Client: The target is an HPt domain-containing protein from Ruegeria profundi: MADLPLDADIFDTLQDTMGEGFVEDLVNTFLEEAPGLIKEMKAAMVVGDADKFRRGAHSLKSNANVFGATDLAKQARQLELGGLNSDNGPQIEALEDRYAEASAALIEWRDG

The starting nanobody, numbered sequentially, is: EVQLVESGGGLVQAGGSLRLSCVASGITVDDGLRAWYRQPPGNERDWVATIFSSGEFFADSVKGRFTVSRDNAKNTLYLQMNSLEPEDTATYYCWDMSRQIWGQGTLVTVSS

A model of the two together, with the target as the first chain:
Amino acid sequence: MADLPLDADIFDTLQDTMGEGFVEDLVNTFLEEAPGLIKEMKAAMVVGDADKFRRGAHSLKSNANVFGATDLAKQARQLELGGLNSDNGPQIEALEDRYAEASAALIEWRDG
Amino acid sequence: EVQLVESGGGLVQAGGSLRLSCVASGITVDDGLRAWYRQPPGNERDWVATIFSSGEFFADSVKGRFTVSRDNAKNTLYLQMNSLEPEDTATYYCWDMSRQIWGQGTLVTVSS
Repeated sequence: MADLPLDADIFDTLQDTMGEGFVEDLVNTFLEEAPGLIKEMKAAMVVGDADKFRRGAHSLKSNANVFGATDLAKQARQLELGGLNSDNGPQIEALEDRYAEASAALIEWRDG
Repeated sequence: EVQLVESGGGLVQAGGSLRLSCVASGITVDDGLRAWYRQPPGNERDWVATIFSSGEFFADSVKGRFTVSRDNAKNTLYLQMNSLEPEDTATYYCWDMSRQIWGQGTLVTVSS
């Protein structure tokens, strides 16, 4: 239980509060939009737009926390706080890994 | 300390409009999922509307009449209520999923 990509207490609370069918709508919204947030952060890195980079990281952090995707949220928070820097390449790769883990867990929950 | 404070409630005639505000104070800016609920006199708290990422979601009973929005610069969530009906009479509450906190509520009374 403690080893899941999603915090069970947070995710169960979301389901209890909103209802399972509605949580599926939230999951679908997240899966549809999160890749775009990461793409915008990458574009911001290329052009040096520090504000857009931090805003994308903030949004991803906030949205990941809704589902209890705490590792993804922590990585996004690090990018939000650190801003643009020479380590962003590896940091974005780590963010993408955390997203893959969280999205797989959400899809498994939705489709299982 | 994070607090949610609702305002904008009052007495309005059927067919009228009101705009409710929910101001977050003491905030770290975490705007992942916020919602409006309402509690009619003597009844359970019912879901009204949710804003999550770019998605906006509404209970069937208010769909087409209510809209939800947020202003992150002001840390404020809004509920625009149009074409109000006596059945909309309730105390309206703002809810923040990430911190699992509720506001104090604002009373809306719709007279026939």

Consultant: Every structure and outcome here comes from computation, with no measured affinities behind it.

Client: What does F57P in the nanobody's CDR2 do?

Consultant: It is predicted to be strongly deleterious. In the starting design, our reference, F57 lies against F22, D25 and L26 on a target helix. Proline cannot cover that surface and also restricts the backbone. The variant has no reliable modelled placement.

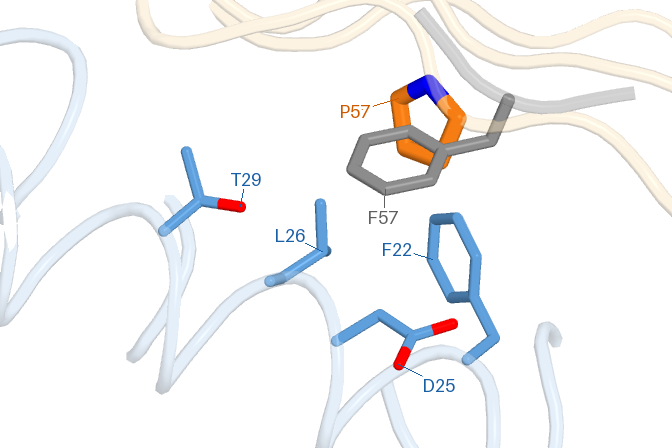
F57P near target F22, D25, L26 and T29, with the old side chain gray, the new one orange and target residues blue. These views use one predicted model apiece and draw its polar contacts as dashes; the discussion ignores those that don't recur across predictions.

Client: And serine there, F57S?

Consultant: This too is expected to reduce affinity sharply, leaving the binding mode uncertain. Serine lacks proline's backbone restriction, so losing the ring's cover over target F22 and L26 is the likelier shared cause.

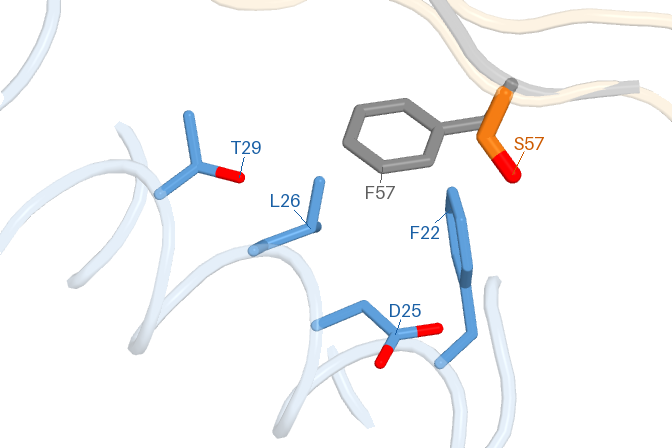
F57S overlaid on the reference pose, near target F22, D25 and L26.

Client: What about F57D?

Consultant: Aspartate is predicted to destabilize the complex severely, again without a dependable pose. It would bring negative charge near target D25, but all three replacements remove a large hydrophobic side chain, which seems the simplest explanation. F57 stays.

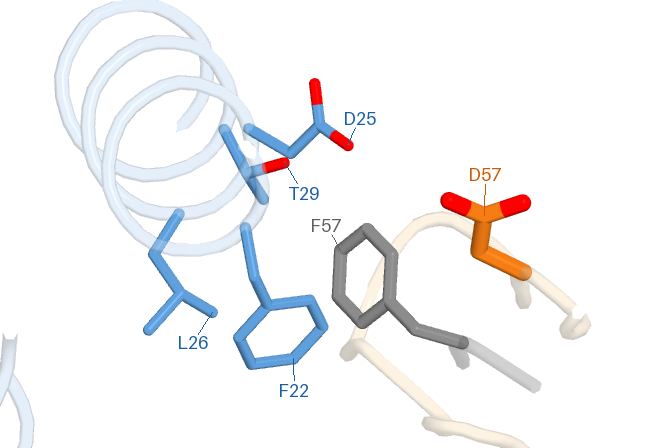
F57D beside target F22, D25 and L26.

Client: How does F52W, also in CDR2, fare?

Consultant: It is expected to reduce affinity. Binder F52 nestles among target L26, T29, F30, N63, V66 and F67. Tryptophan may be too bulky for this largely hydrophobic pocket, though its placement is too uncertain to tell.

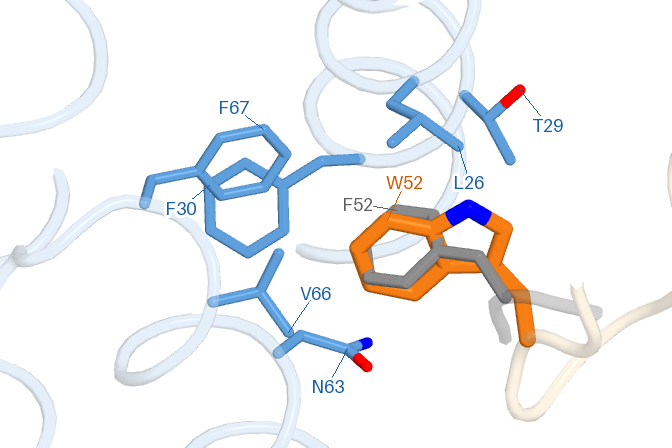
F52W among target L26, T29, F30, N63, V66 and F67.

Client: Suppose CDR2 takes S53R and S54R together.

Consultant: The pair is predicted to be highly deleterious. Both serines hydrogen-bond to target E33, S54 through its backbone as well. Arginines might seem good partners for glutamate, yet no convincing complex emerges. Crowding is plausible, but neither mutation can be blamed individually.

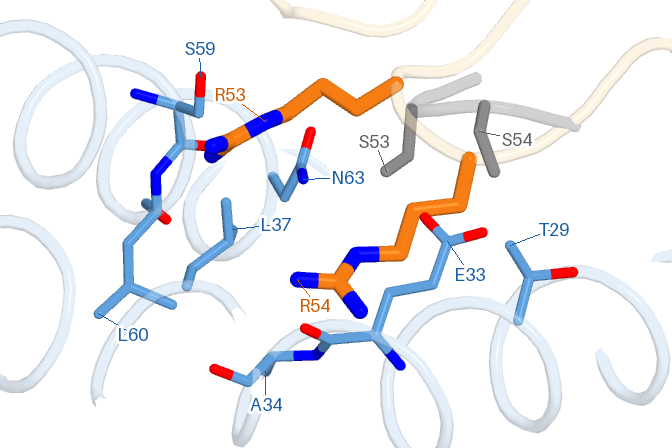
S53R and S54R overlaid on the reference pose, near target T29, E33 and N63.

Client: What happens with L33E in CDR1 plus Q100E in CDR3?

Consultant: A large drop in affinity is expected, with no trustworthy pose. Binder L33 rests against target L26 and V66, whereas Q100 only grazes target T13. Burying a charge between hydrophobic residues is the likelier problem, although the mutations are not separated.

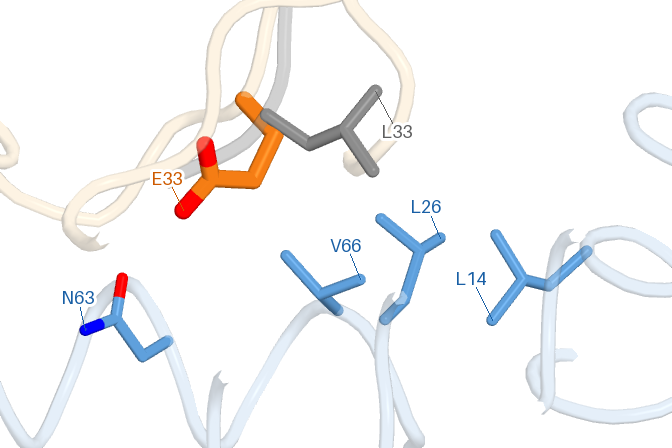
L33E overlaid on the reference pose, near target L14, L26 and V66.

Client: And S53G alone?

Consultant: This is predicted to be beneficial, and the variant becomes the reference. Serine's hydrogen bond to target E33 gives way to faint contact with E33 and N63. Binder V29 and D30 also lose their hydrogen bonds to target H58 and S62, respectively. The contacts do not explain the gain; perhaps glycine lets the loop settle more comfortably.

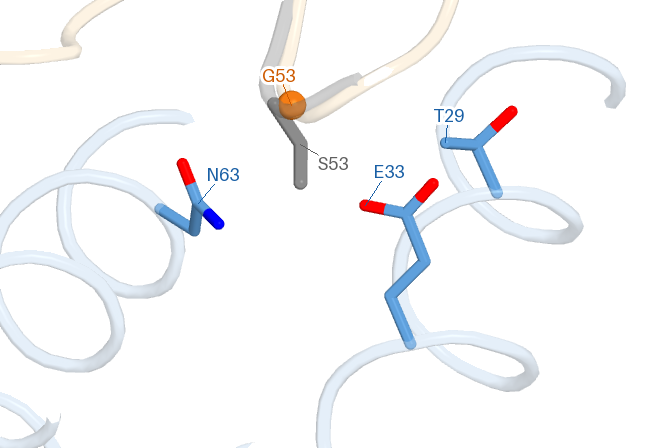
S53G near target T29, E33 and N63.

Client: What about D31G in CDR1 with M97F in CDR3?

Consultant: Together they are expected to enhance affinity greatly, and both carry forward. Binder M97 contacts target L14, while F97 spans T13, L14 and V66. Position 31 stays peripheral, brushing target H58 and S62 as aspartate, and S59, S62 and N63 as glycine.

Around it, new hydrogen bonds link binder T28 to target H58, and the backbones of binder D30 and G32 to target S59 and N63, respectively. Binder Y37 loses its bond to the backbone of target T17. Broader hydrophobic coverage and a reseated CDR1 could both contribute, so neither mutation gets sole credit.

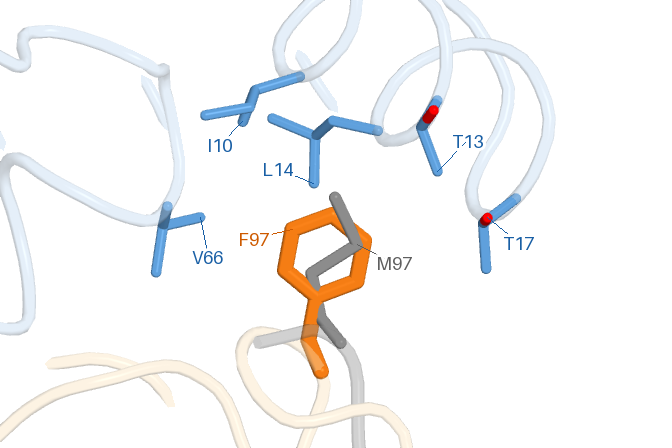
M97F near target I10, T13, L14, T17 and V66.

Client: How does F97W compare?

Consultant: It is predicted to be neutral, so F97 remains. Tryptophan keeps the contacts with target T13, L14 and V66, reaches T17, and hydrogen-bonds to the V66 backbone. There seems to be room for either ring, but the extra contacts bring no evident advantage.

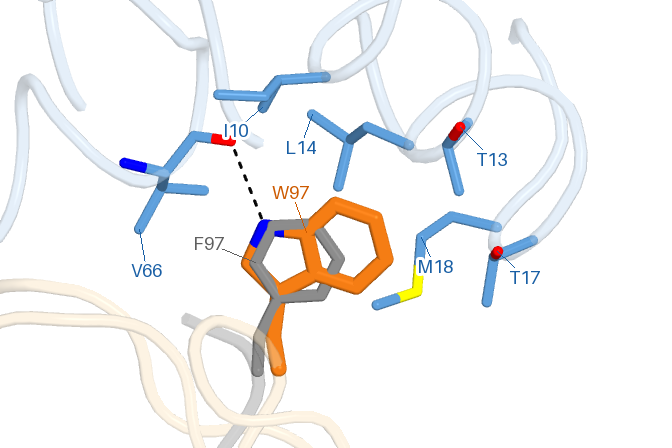
F97W near target T13, L14, T17 and V66.

Client: And G31T in CDR1?

Consultant: Affinity is expected to stay about the same. Unlike glycine, threonine hydrogen-bonds to target H58 and S62 and sits closely against S59 and S62. However, the backbone of binder D30 loses its bond to target S59, which may offset those additions. G31 is retained.

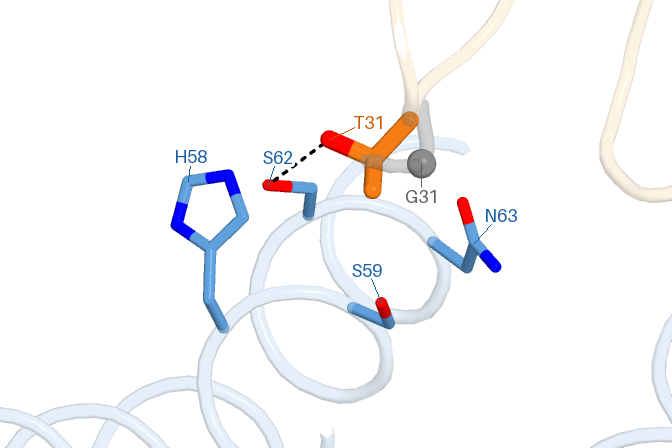
G31T beside target H58, S59, S62 and N63.

Client: What do T50E and G53I do in CDR2?

Consultant: They are predicted to destabilize the complex greatly. In the reference, binder T50 leans against target F22, and G53 skims target E33. Glutamate would put charge beside an aromatic ring, while isoleucine might crowd the loop. With no credible pose, either could be responsible.

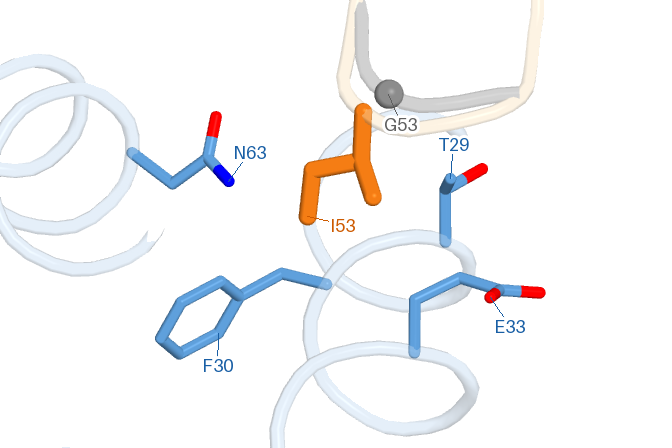
G53I near target T29, F30, E33 and N63.

Client: What about L33W in CDR1 with G55Y in CDR2?

Consultant: This combination is expected to reduce affinity steeply. Binder L33 fits among target M18, L26 and V66, and binder G55 lightly meets target T29 and E33. Two bulky rings could disturb both places, but the modelled arrangement is too doubtful to show how.

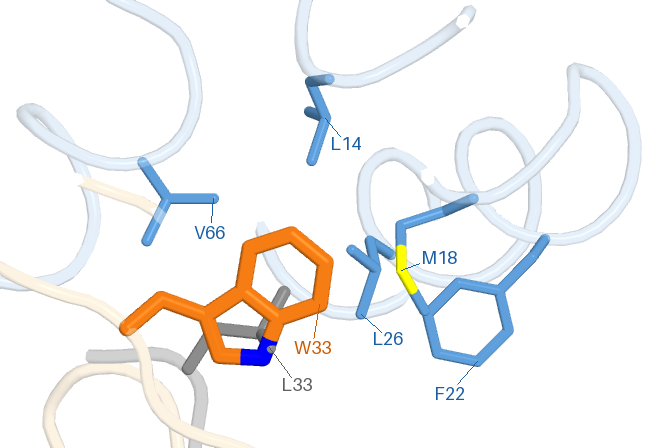
L33W near target L14, M18, F22, L26 and V66.

Client: How does D30G in CDR1 turn out?

Consultant: The prediction is neutral, and the reference is unchanged. Binder D30 forms a salt bridge with target R55 and a backbone hydrogen bond to S59. Glycine gives up both and bonds through its backbone to target H58, while binder T28 loses its own bond to H58. The salt bridge appears dispensable.

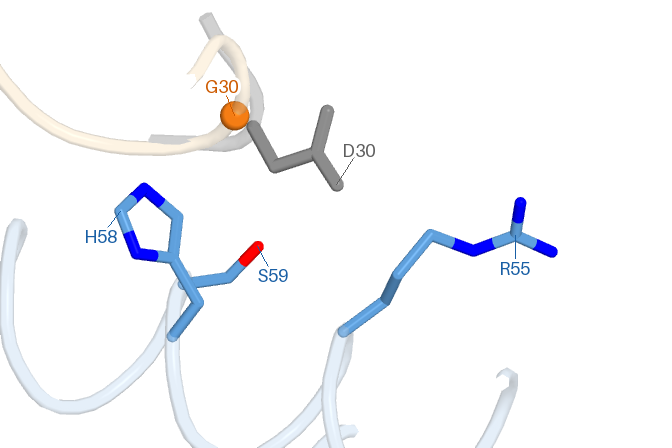
D30G near target R55, H58 and S59.

Client: And S54N in CDR2?

Consultant: No appreciable change in affinity is expected, so serine stays. Asparagine keeps the backbone hydrogen bond to target E33 but replaces serine's side-chain bond with simple packing. Binder L33 also loses contact with target M18. The hydroxyl seems unnecessary here.

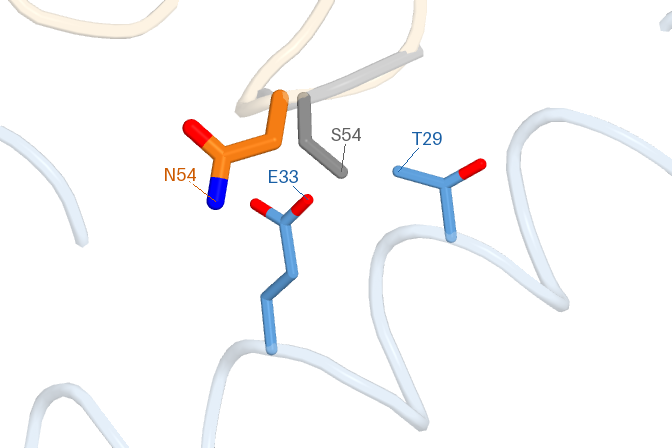
S54N near target T29 and E33.

Client: What does L33W do by itself?

Consultant: It is predicted to be deleterious, though less so than alongside G55Y. Leucine contacts target M18, L26 and V66; tryptophan leaves L26 and adds L14 and F22. Meanwhile, binder F97 loses target T13 and L14, and binder D30 loses its backbone bond to target S59. The larger ring apparently gains its contacts at its neighbors' expense.

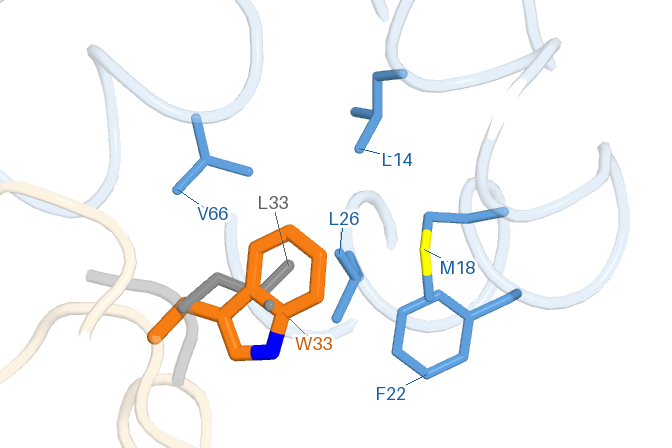
L33W among target L14, M18, F22, L26 and V66.

Client: What about D30M in CDR1?

Consultant: Methionine is predicted to stabilize the complex, making this variant the reference. It trades aspartate's salt bridge to target R55 and backbone bond to S59 for packing against R55 and H58 and a backbone bond to H58. Binder L33 loses contact with target M18.

Glycine makes that same backbone bond without a predicted gain, so the benefit probably comes from methionine's side chain. Although polar, arginine and histidine offer flat faces and carbon atoms for it to lie along.

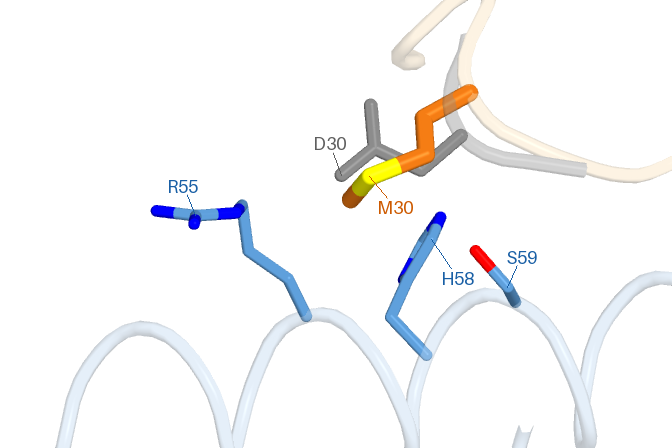
D30M beside target R55, H58 and S59.

Client: How do T28S in CDR1 and S98N in CDR3 fare together?

Consultant: They are predicted to be neutral and are not adopted. Binder S28 sits closer against target H58 than threonine does. Binder S98 only brushes target V66, whereas N98 hydrogen-bonds to the backbone of target S62. Such additions at the edge may barely repay the cost of displacing water.

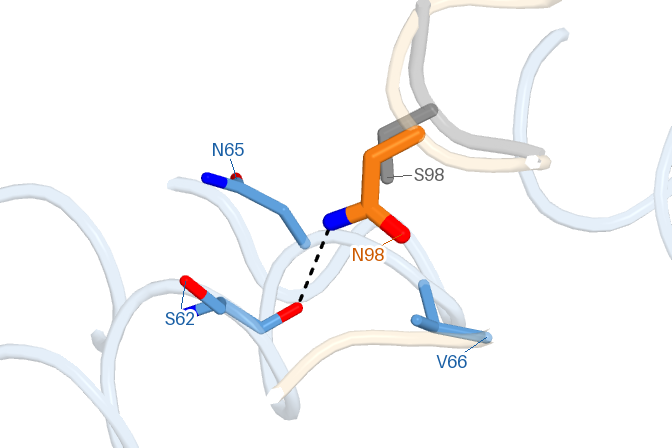
S98N near target S62, N65 and V66.

Client: And S54L in CDR2?

Consultant: Leucine is expected to leave affinity essentially unchanged, and the reference stands. Like asparagine, it rests against target E33, dropping serine's side-chain hydrogen bond while preserving the backbone one. Binder W47 loses contact with target F22. The backbone bond, shared by all three residues, may be what matters.

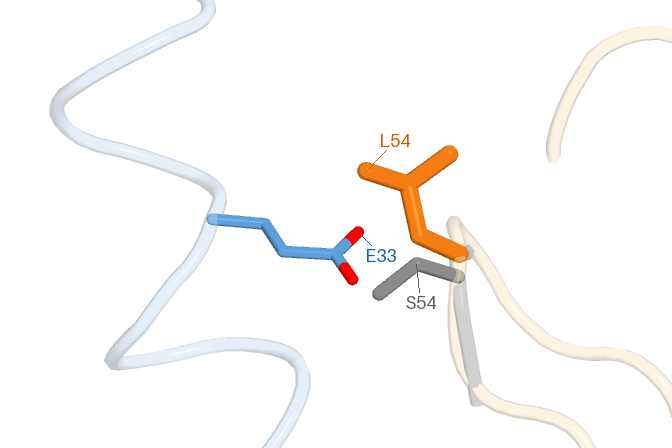
S54L beside target E33.

Client: What about F52N with S54I in CDR2?

Consultant: A severe loss of affinity is predicted, and no binding mode is well supported. Asparagine would leave the pocket around target L26, F30, V66 and F67 underfilled, while isoleucine removes serine's side-chain bond to target E33. Since position 54 tolerates asparagine and leucine, F52N is the stronger suspect, though isoleucine is never examined alone.

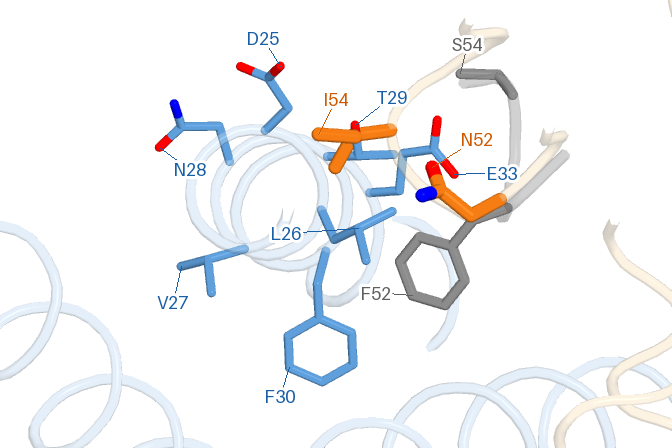
F52N and S54I overlaid on the reference pose, near target L26, T29, F30 and E33.

Client: Which design comes out best overall?

Consultant: The one carrying D30M, D31G, S53G and M97F. It has a confidently modelled interface and is expected to bind far more strongly than the starting design.

Its sequence is: EVQLVESGGGLVQAGGSLRLSCVASGITVMGGLRAWYRQPPGNERDWVATIFGSGEFFADSVKGRFTVSRDNAKNTLYLQMNSLEPEDTATYYCWDFSRQIWGQGTLVTVSS

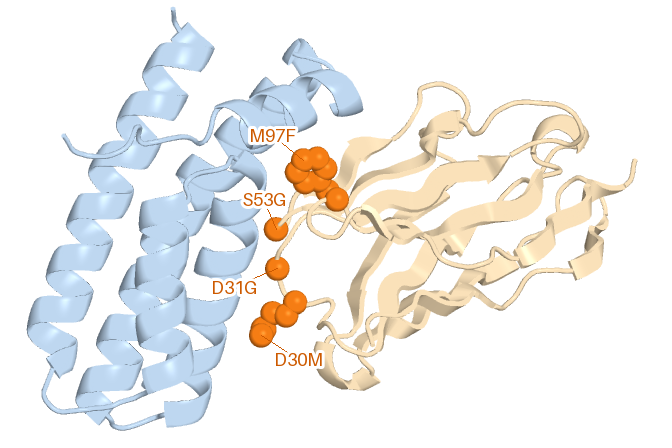
The final complex, with the target pale blue, the binder pale orange and side chains that differ from the start as orange spheres.

Client: What does this target want from a binder?

Consultant: The predictions favor well-fitted hydrophobic side chains across its helices. Binder F52 fills the pocket around target L26, F30, V66 and F67, and F57 covers target F22 and L26. Binder L33 contacts target L26 and V66, while either phenylalanine or tryptophan at 97 covers target T13, L14 and V66. Binder W47, T50 and W95 extend the interface over target T17, M18 and F22.

At the polar edge, they favor methionine at binder position 30 against target R55 and H58, and glycine at 53. Position 31 accepts glycine or threonine, and 54 accepts serine, asparagine or leucine, each keeping the backbone bond to target E33.

They disfavor removing the ring at binder position 57 and enlarging 33 or 52 to tryptophan. Less certainly, because the mutations come in pairs, they argue against charge at 33 or 50, a small polar residue at 52, and bulk at 53 or 55. Extra hydrogen bonds alone do not reliably improve predicted affinity.